# Designing a minibinder for a helical surface of a NADAR family protein

The binder covers a mostly helical surface of a NADAR family protein, where aromatic and aliphatic side chains lie among charged ones. It is a 64-residue minibinder that meets this surface with its first and third helices. All structures and outcomes here are model predictions, so experiments might show something different.

Target sequence: MVLQFCDDEEEYGCFSNFSLHSFVLDGKIWSTGEHYYQAQKHTDHAYISESIRNVHAPGEAKKMAHHRNPRPDWEEDKDDVMRKVILAKFTQNTDLTDILLSTGSEVLVEDSPTDAYWGCGPDGDGENKLGRILMEVRSVIGLSQYWGPDILFNYYARDF

Starting binder: SKKEIRFLKFVIKQVKKKFPSVMTKEDYAHLDELYDKLKKGEMSWLDALIKVEALVKELDKKAN

Co-folded model of the target and the binder:
């Protein structure tokens, strides 16, 4: 079964990085996953990354981040950055934990016709990396039930 | 990636520690196969995790 999601869906819109679900990473509060993701492009310029964290809307964070080239190693790190976002968001918001686990074994696909890396792309054959990371974190959360949250979460978060 | 391979190895180690009384030869062989396929690039990281999770659910049913 395939579950397609986008930011304007009622039940599964929370899977989008644009959803208004805050979390703590790096000792700071982040309004959305998008804020963190876009700020991490510019960690080589602390003033810029902090400005991105403090804008009101995730669209503003994205726009601000695009005005400058990302750090040179960004493309190598971006998947691990997204893993950090998804793990933090879905373990620190218990309602989101429940929604993610409720999808069982369904294949999660971001319905994004313009983004072939994170989503399905214009032809539906995109990499769907966001959906794949959501399913990774779903499995990590599900597995951690058998050992308690600290063992697997800490290993996943520290290595990625 | 190397990080993915390390994490799968760690999870498999935890499975073997938790369920030794209910694991069969086939279960051990299955876990070894998943790890080997991931190392060889014959299986995706996500597929390996899903298969390990499925096995753990079955082992838990047997243990309880």
């Amino acid at each position: 079964m395939v579950l397609q999601f986008c930011d304007d869906e009622e039940e599964y819109g929370c899977f989008s990085n644009f959803s208004l679900h805050s979390f703590v990473l790096d000792g700071k509060i982040w309004s959305t996953g998008e804020h963190y993701y876009q700020a991490q492009k510019h960690t080589d310029h602390a003033y810029i990354s902090e400005s991105i964290r403090n804008v009101h809307a995730p669209g503003e964070a994205k726009k601000m981040a695009h005005h400058r080239n990302p750090r040179p190693d960004w493309e190598e790190d971006k998947d691990d950055v997204m893993r950090k976002v998804i793990l933090a968001k879905f373990t620190q918001n218990t309602d989101l934990t429940d929604i993610l686990l409720s999808t069982g074994s369904e294949v999660l696909v971001e319905d994004s016709p313009t983004d072939a890396y994170w989503g399905c792309g214009p032809d539906g054959d995109g990499e769907n990396k966001l959906g794949r990371i959501l399913m990774e974190v779903r499995s990590v959360i599900g597995l951690s039930q058998y050992w308690g949250p600290d063992i697997l979460f800490n290993y996943y978060a520290r290595d990625f | 990636s190397k990080k993915e391979i390390r994490f799968l190895k760690f999870v498999i180690k935890q499975v073997k520690k938790k369920f030794p009384s209910v694991m069969t030869k086939e279960d051990y062989a299955h876990l070894d196969e998943l790890y080997d396929k991931l190392k060889k690039g014959e299986m995706s990281w996500l597929d390996a995790l899903i298969k390990v999770e499925a096995l753990v659910k079955e082992l838990d049913k047997k243990a309880n």

At the start, binder helix 1 runs from the target's D80, R83 and F160, past Y155, to Y146 and W147. Helix 3 follows the target from R132 to Y146. Throughout, residues numbered up to 64 belong to the binder, and all higher numbers to the target. Each step mutates the template, meaning the best design so far, and is compared with it. Mutations carry forward only when a variant becomes the template.

## Helix 3 and the far end of helix 1

Step 1. What happens when K18L in helix 1 is combined with L49Y in helix 3?

Result: Predicted binding is much weaker. Leucine at 18 still lies against the target's Y146 and W147, but has no amine to hydrogen-bond with the Y146 backbone. The larger tyrosine at 49 leaves E136 for S139, V140 and L143, while binder K3 and E4 lose touch with F160. The missing bond, the added bulk or both may be responsible.

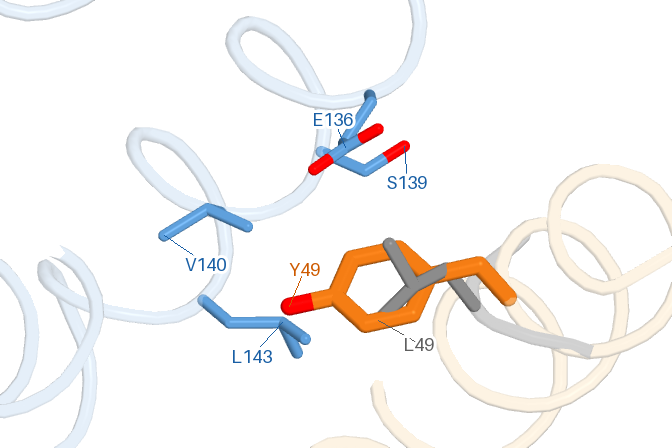
L49Y near target E136, S139, V140 and L143, with the old side chain gray, the new one orange and target residues blue. Each close-up shows one of several predicted models, with close polar atoms joined by dashes; only those that persist from model to model count as bonds in the text.

Step 2. How does the binder respond to E4P, Q14M and V56L?

Result: Expected affinity is about the same, and the template stays. In helix 1, proline gives up the salt bridge to target R83, and methionine touches W147 without the earlier backbone hydrogen bond. In helix 3, L56 keeps Y146 and W147 but loses L143. New nonpolar contacts from binder F7, V11 and F19 may offset these losses.

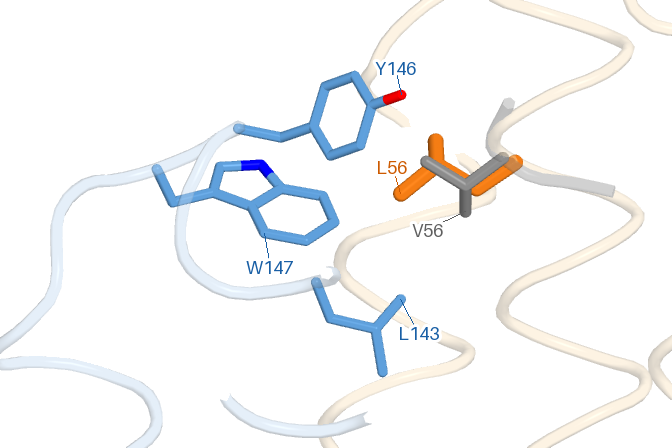
V56L beside target L143, Y146 and W147.

Step 3. What do V15T, K18L and L46Q do together?

Result: The combination is predicted to impair binding. Threonine at 15 only grazes target W147, and glutamine at 46 in helix 3 gives up leucine's close fit against R132, M135 and E136. L18 again lacks the bond to the Y146 backbone. Polar side chains may cover these patches poorly, though no single mutation can be blamed.

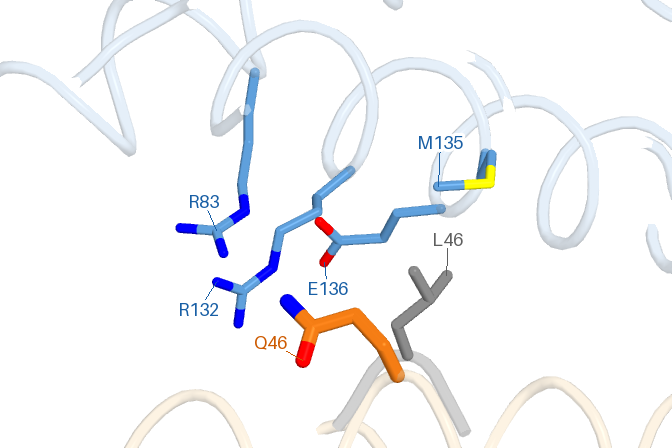
L46Q with target R83, R132, M135 and E136.

Step 4. What follows from F19L in the loop, with E53D and D60S in helix 3?

Result: These mutations are expected to reduce affinity. The shorter aspartate at 53 keeps the hydrogen bond to target S139 but no longer reaches L143. S60 still meets Y146, whereas L19 loses phenylalanine's faint contact with it. Binder R6, Q14 and K18 also lose polar interactions, suggesting that the effects spread along helix 1.

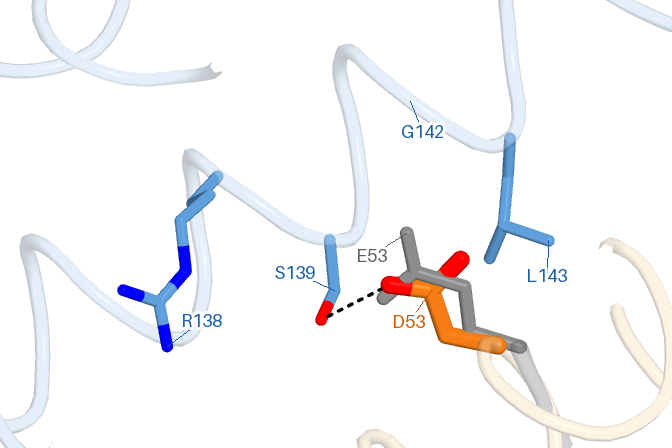
E53D near target R138, S139, G142 and L143.

Step 5. How do V15I and D60N affect binding?

Result: The pair is predicted to improve binding, and this variant becomes the template. Both positions keep their partners, I15 against target W147 and N60 against Y146. Binder V11 gains L152, while Q14 loses its backbone hydrogen bond to W147. Isoleucine's extra carbon and a neutral amide may suit this aromatic patch, but the contacts alone do not explain the gain.

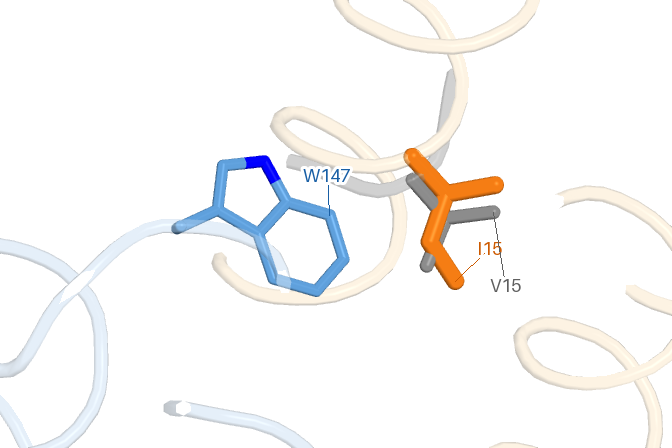
V15I next to target W147.

Step 6. What is the effect of I15W with L49I?

Result: Predicted binding is weaker. Tryptophan at 15 still meets target W147, but binder K18 no longer rests against Y146, nor V56 against W147, so the large ring may crowd its neighbours. Isoleucine at 49 retains S139 and loses E136, both of which leucine touches in the template. The salt bridge from E4 to R83 also disappears.

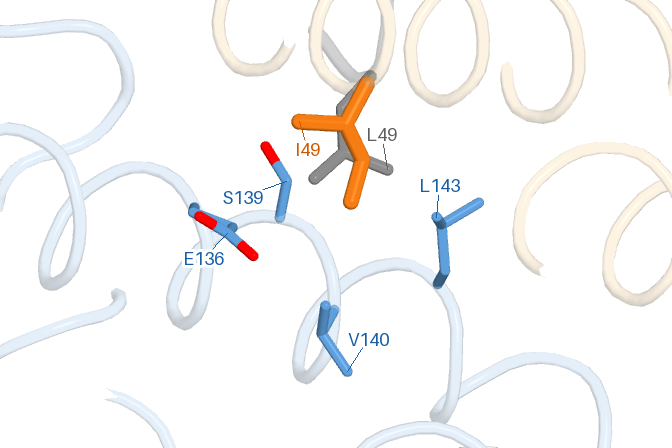
L49I among target E136, S139, V140 and L143.

## The charged and polar borders

Step 7. What comes of E4R and F10M in helix 1?

Result: Predicted binding is essentially unchanged, so the template is kept. Reversing the charge at 4 trades the salt bridge with target R83 for one with D80, leaving arginine near the like-charged R83. Methionine at 10 keeps I151 and exchanges L152 and Y155 for N154. The gains and losses appear to cancel.

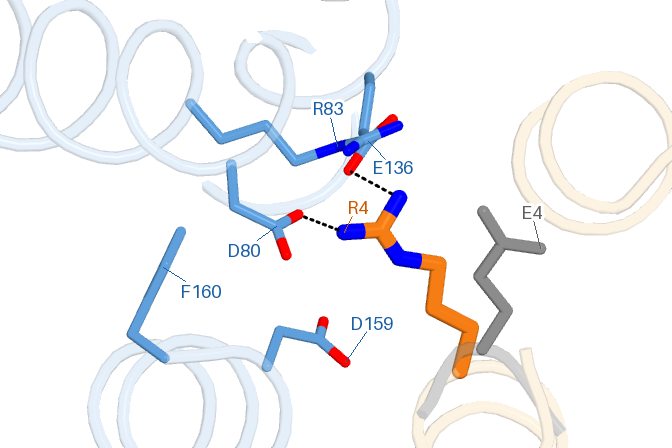
E4R with target D80, R83, E136, D159 and F160.

Step 8. How does the design fare with Q14I and E53K?

Result: Together they are predicted to diminish binding. In the template, Q14 touches target W147, I151 and L152, whereas isoleucine reaches only W147. Lysine at 53 still lies along S139 and L143 but makes no hydrogen bond to the serine. That hydroxyl may prefer an acceptor such as glutamate, although the loss at 14 could matter as much.

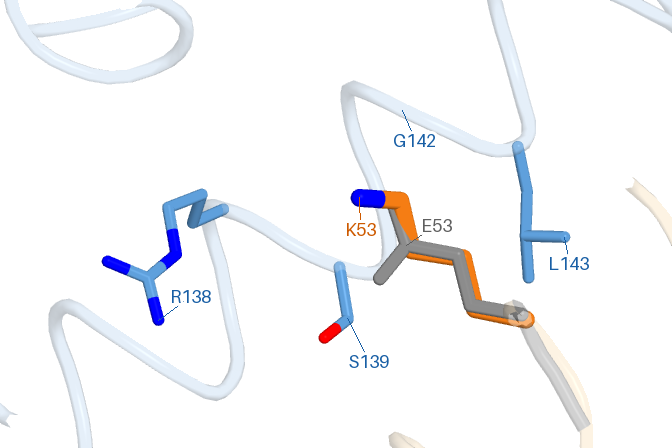
E53K beside target R138, S139, G142 and L143.

Step 9. What if helix 3 carries both L49F and E53S?

Result: A large reduction in affinity is expected. Serine at 53 loses the hydrogen bond to target S139 and scarcely reaches L143. Phenylalanine at 49 shifts from E136 toward L143, and binder E4 loses both R83 and F160. The resemblance to L49Y suggests that a ring here may unsettle the start of helix 1, but neither aromatic mutation is tested alone.

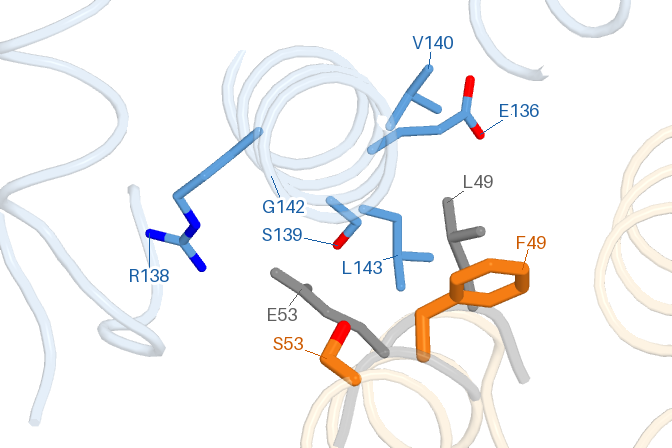
L49F and E53S with target E136, R138, S139, V140, G142 and L143.

Step 10. What changes with K3G, V11L and S44D?

Result: This set is predicted to boost binding, and all three mutations enter the template. Leucine at 11 spans target L143 and L152, where valine reaches only L152. In the loop before helix 3, aspartate at 44 turns a glancing contact with R132 into a salt bridge. These gains plausibly outweigh the loss of the salt bridges from K3 to D80 and from R6 to D159.

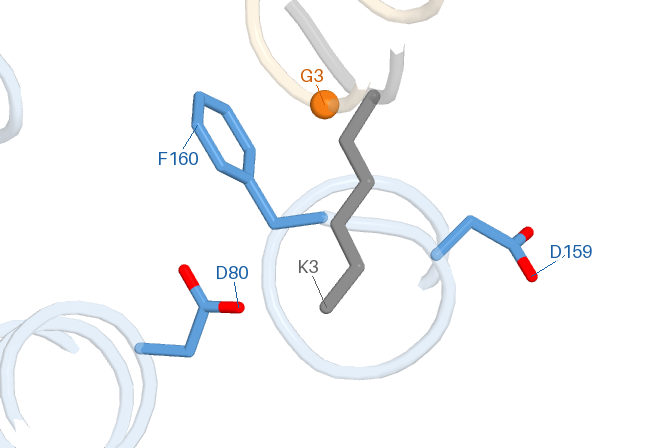
K3G near target D80, D159 and F160.

## Helix 1 and the target's aromatic stretch

Step 11. What do F10R and Q14E do in the middle of helix 1?

Result: Predicted binding is stronger, making this the new template. Arginine at 10 gives up target I151 and L152 but stays against Y155 and forms a salt bridge with D159, despite the nearby positive R158. Glutamate at 14 keeps W147, adds I151 and hydrogen-bonds to Y155. Long charged side chains may suit this edge because their stems cover nonpolar surface while their tips find polar partners.

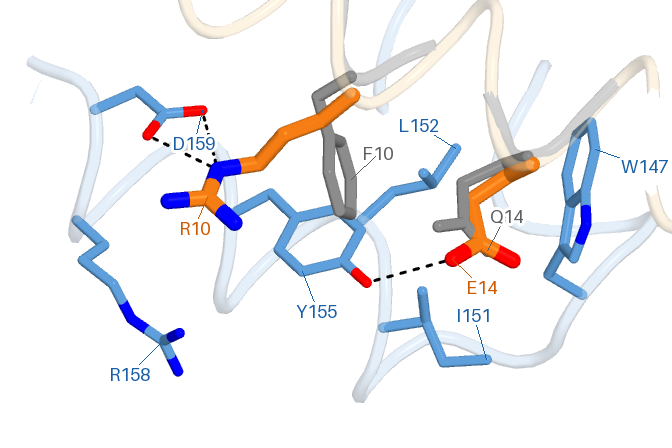
F10R and Q14E with target W147, I151, L152, Y155, R158 and D159.

Step 12. How do F7Y and N60T compare with the template?

Result: They are expected to reduce affinity. Tyrosine at 7 keeps target V140, Y155 and Y156 but loses D159 and F160, and binder R6 also lets go of D159. T60 touches Y146 just as asparagine does. The added hydroxyl may fit poorly in the largely nonpolar site around position 7, though threonine could contribute too.

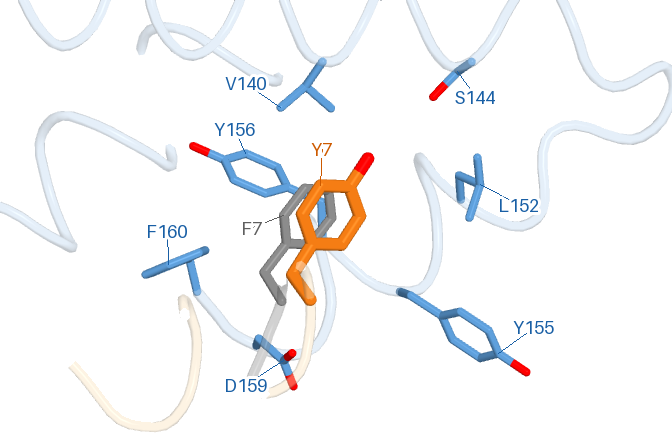
F7Y among target V140, S144, L152, Y155, Y156, D159 and F160.

Step 13. What happens with E4I and R10K?

Result: The pair is predicted to impair binding. Isoleucine at 4 touches target R83 but cannot pair with its charge, and it loses F160. Lysine at 10 stays beside Y155 and the like-charged R158 without bridging to D159. A positive charge alone thus seems insufficient for that bridge, which may need arginine's longer reach and broader tip.

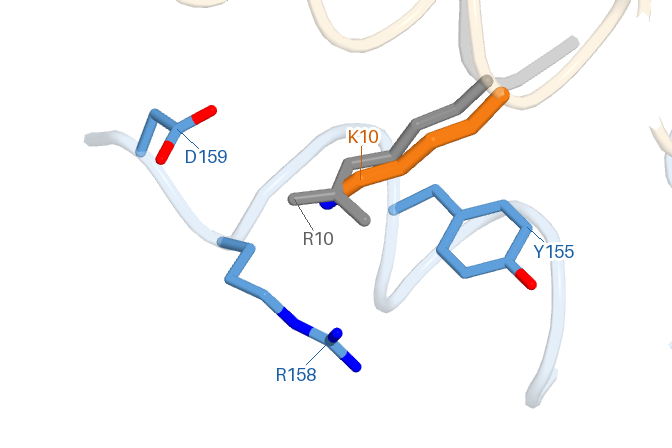
R10K near target Y155, R158 and D159.

Step 14. Where do R6Y, K18Q and W45F leave the design?

Result: Predicted binding is far weaker. Tyrosine at 6 has no lasting contact to replace arginine's hydrogen bond to the target's D159 backbone. Glutamine at 18 bonds to W147 but leaves Y146. In helix 3, phenylalanine at 45 still rests on E136, yet lacks the ring NH with which tryptophan donates a hydrogen bond. Losing such widely spaced anchors at once may explain the size of the drop.

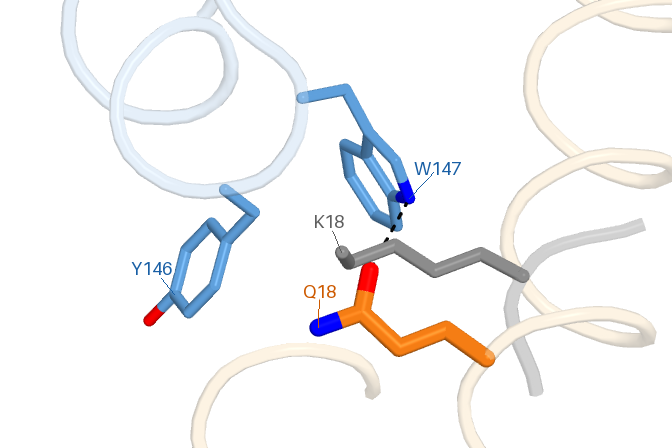
K18Q beside target Y146 and W147.

Step 15. What does E4R do when paired with V56I?

Result: This combination is predicted to diminish binding sharply. Arginine at 4 again replaces attraction to target R83 with a like charge, this time bridging to E136. Isoleucine at 56 keeps valine's partners, L143, Y146 and W147, while binder F7 trades D159 for L152. These modest shifts do not readily explain so large a loss. Since E4R is part of a neutral variant in step 7, the changed template or the accompanying mutation may matter.

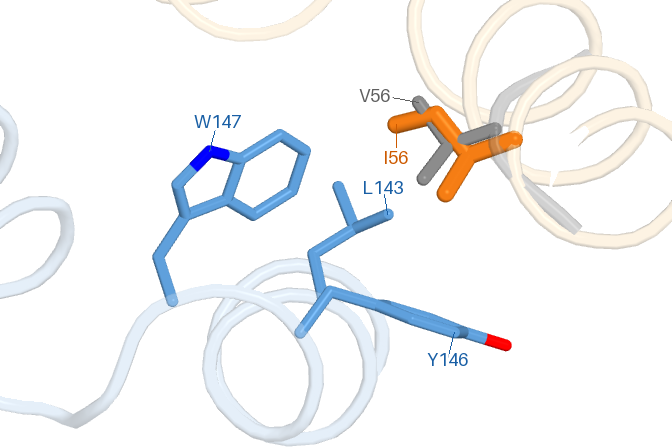
V56I with target L143, Y146 and W147.

Step 16. How does helix 1 take G3Y, R10Y and L11W?

Result: The three are expected to reduce affinity greatly, and the template stands. Tyrosine at 3 reaches target D80, R83 and F160, where glycine makes little contact. Tryptophan at 11 spreads to S144, I151 and Y155 but leaves L152. Tyrosine at 10 swaps the D159 salt bridge for a hydrogen bond to the I151 backbone. Binder E4, R6 and F7 all lose contacts, so the added bulk may disturb how the helix sits.

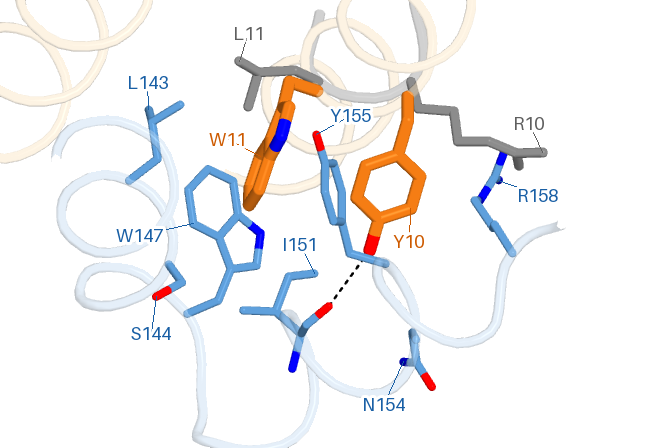
L11W and R10Y with target L143, S144, W147, I151, N154, Y155 and R158.

## The whole interface

The best design is the template from step 11, carrying K3G, F10R, V11L, Q14E, V15I, S44D and D60N. Its predicted binding is much stronger than that of the starting binder, and its interface is modelled with confidence.

Final binder: SKGEIRFLKRLIKEIKKKFPSVMTKEDYAHLDELYDKLKKGEMDWLDALIKVEALVKELNKKAN

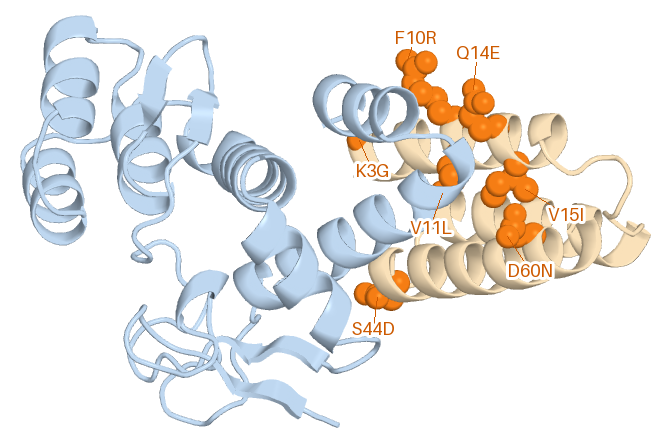
The final complex, with the target pale blue, the binder pale orange and side chains that differ from the start as orange spheres.

What does this target want from a binder? The predictions favor a nonpolar core of well-matched size: F7 against the target's V140, Y155 and Y156, L11 between L143 and L152, and I15 on W147. On helix 3, they favor keeping the aliphatic L46, L49 and V56, with N60 beside Y146.

Around that core, they favor polar side chains that reach specific partners. Binder E4, R10 and D44 form salt bridges with target R83, D159 and R132, respectively. Glutamates at 14 and 53 accept hydrogen bonds from Y155 and S139. W45 donates one to E136, while R6 and K18 bond to the backbone at D159 and Y146.

The predictions disfavor variants with aromatic rings at 49, tryptophan at 11 or 15, added polarity at 7, 15 or 46, or replacements for K18 and E53. Because every step combines mutations, these preferences for single positions remain inferences. Overall, the models favor modest growth of the core and well-placed polar partners over large rings that simply touch more of the target.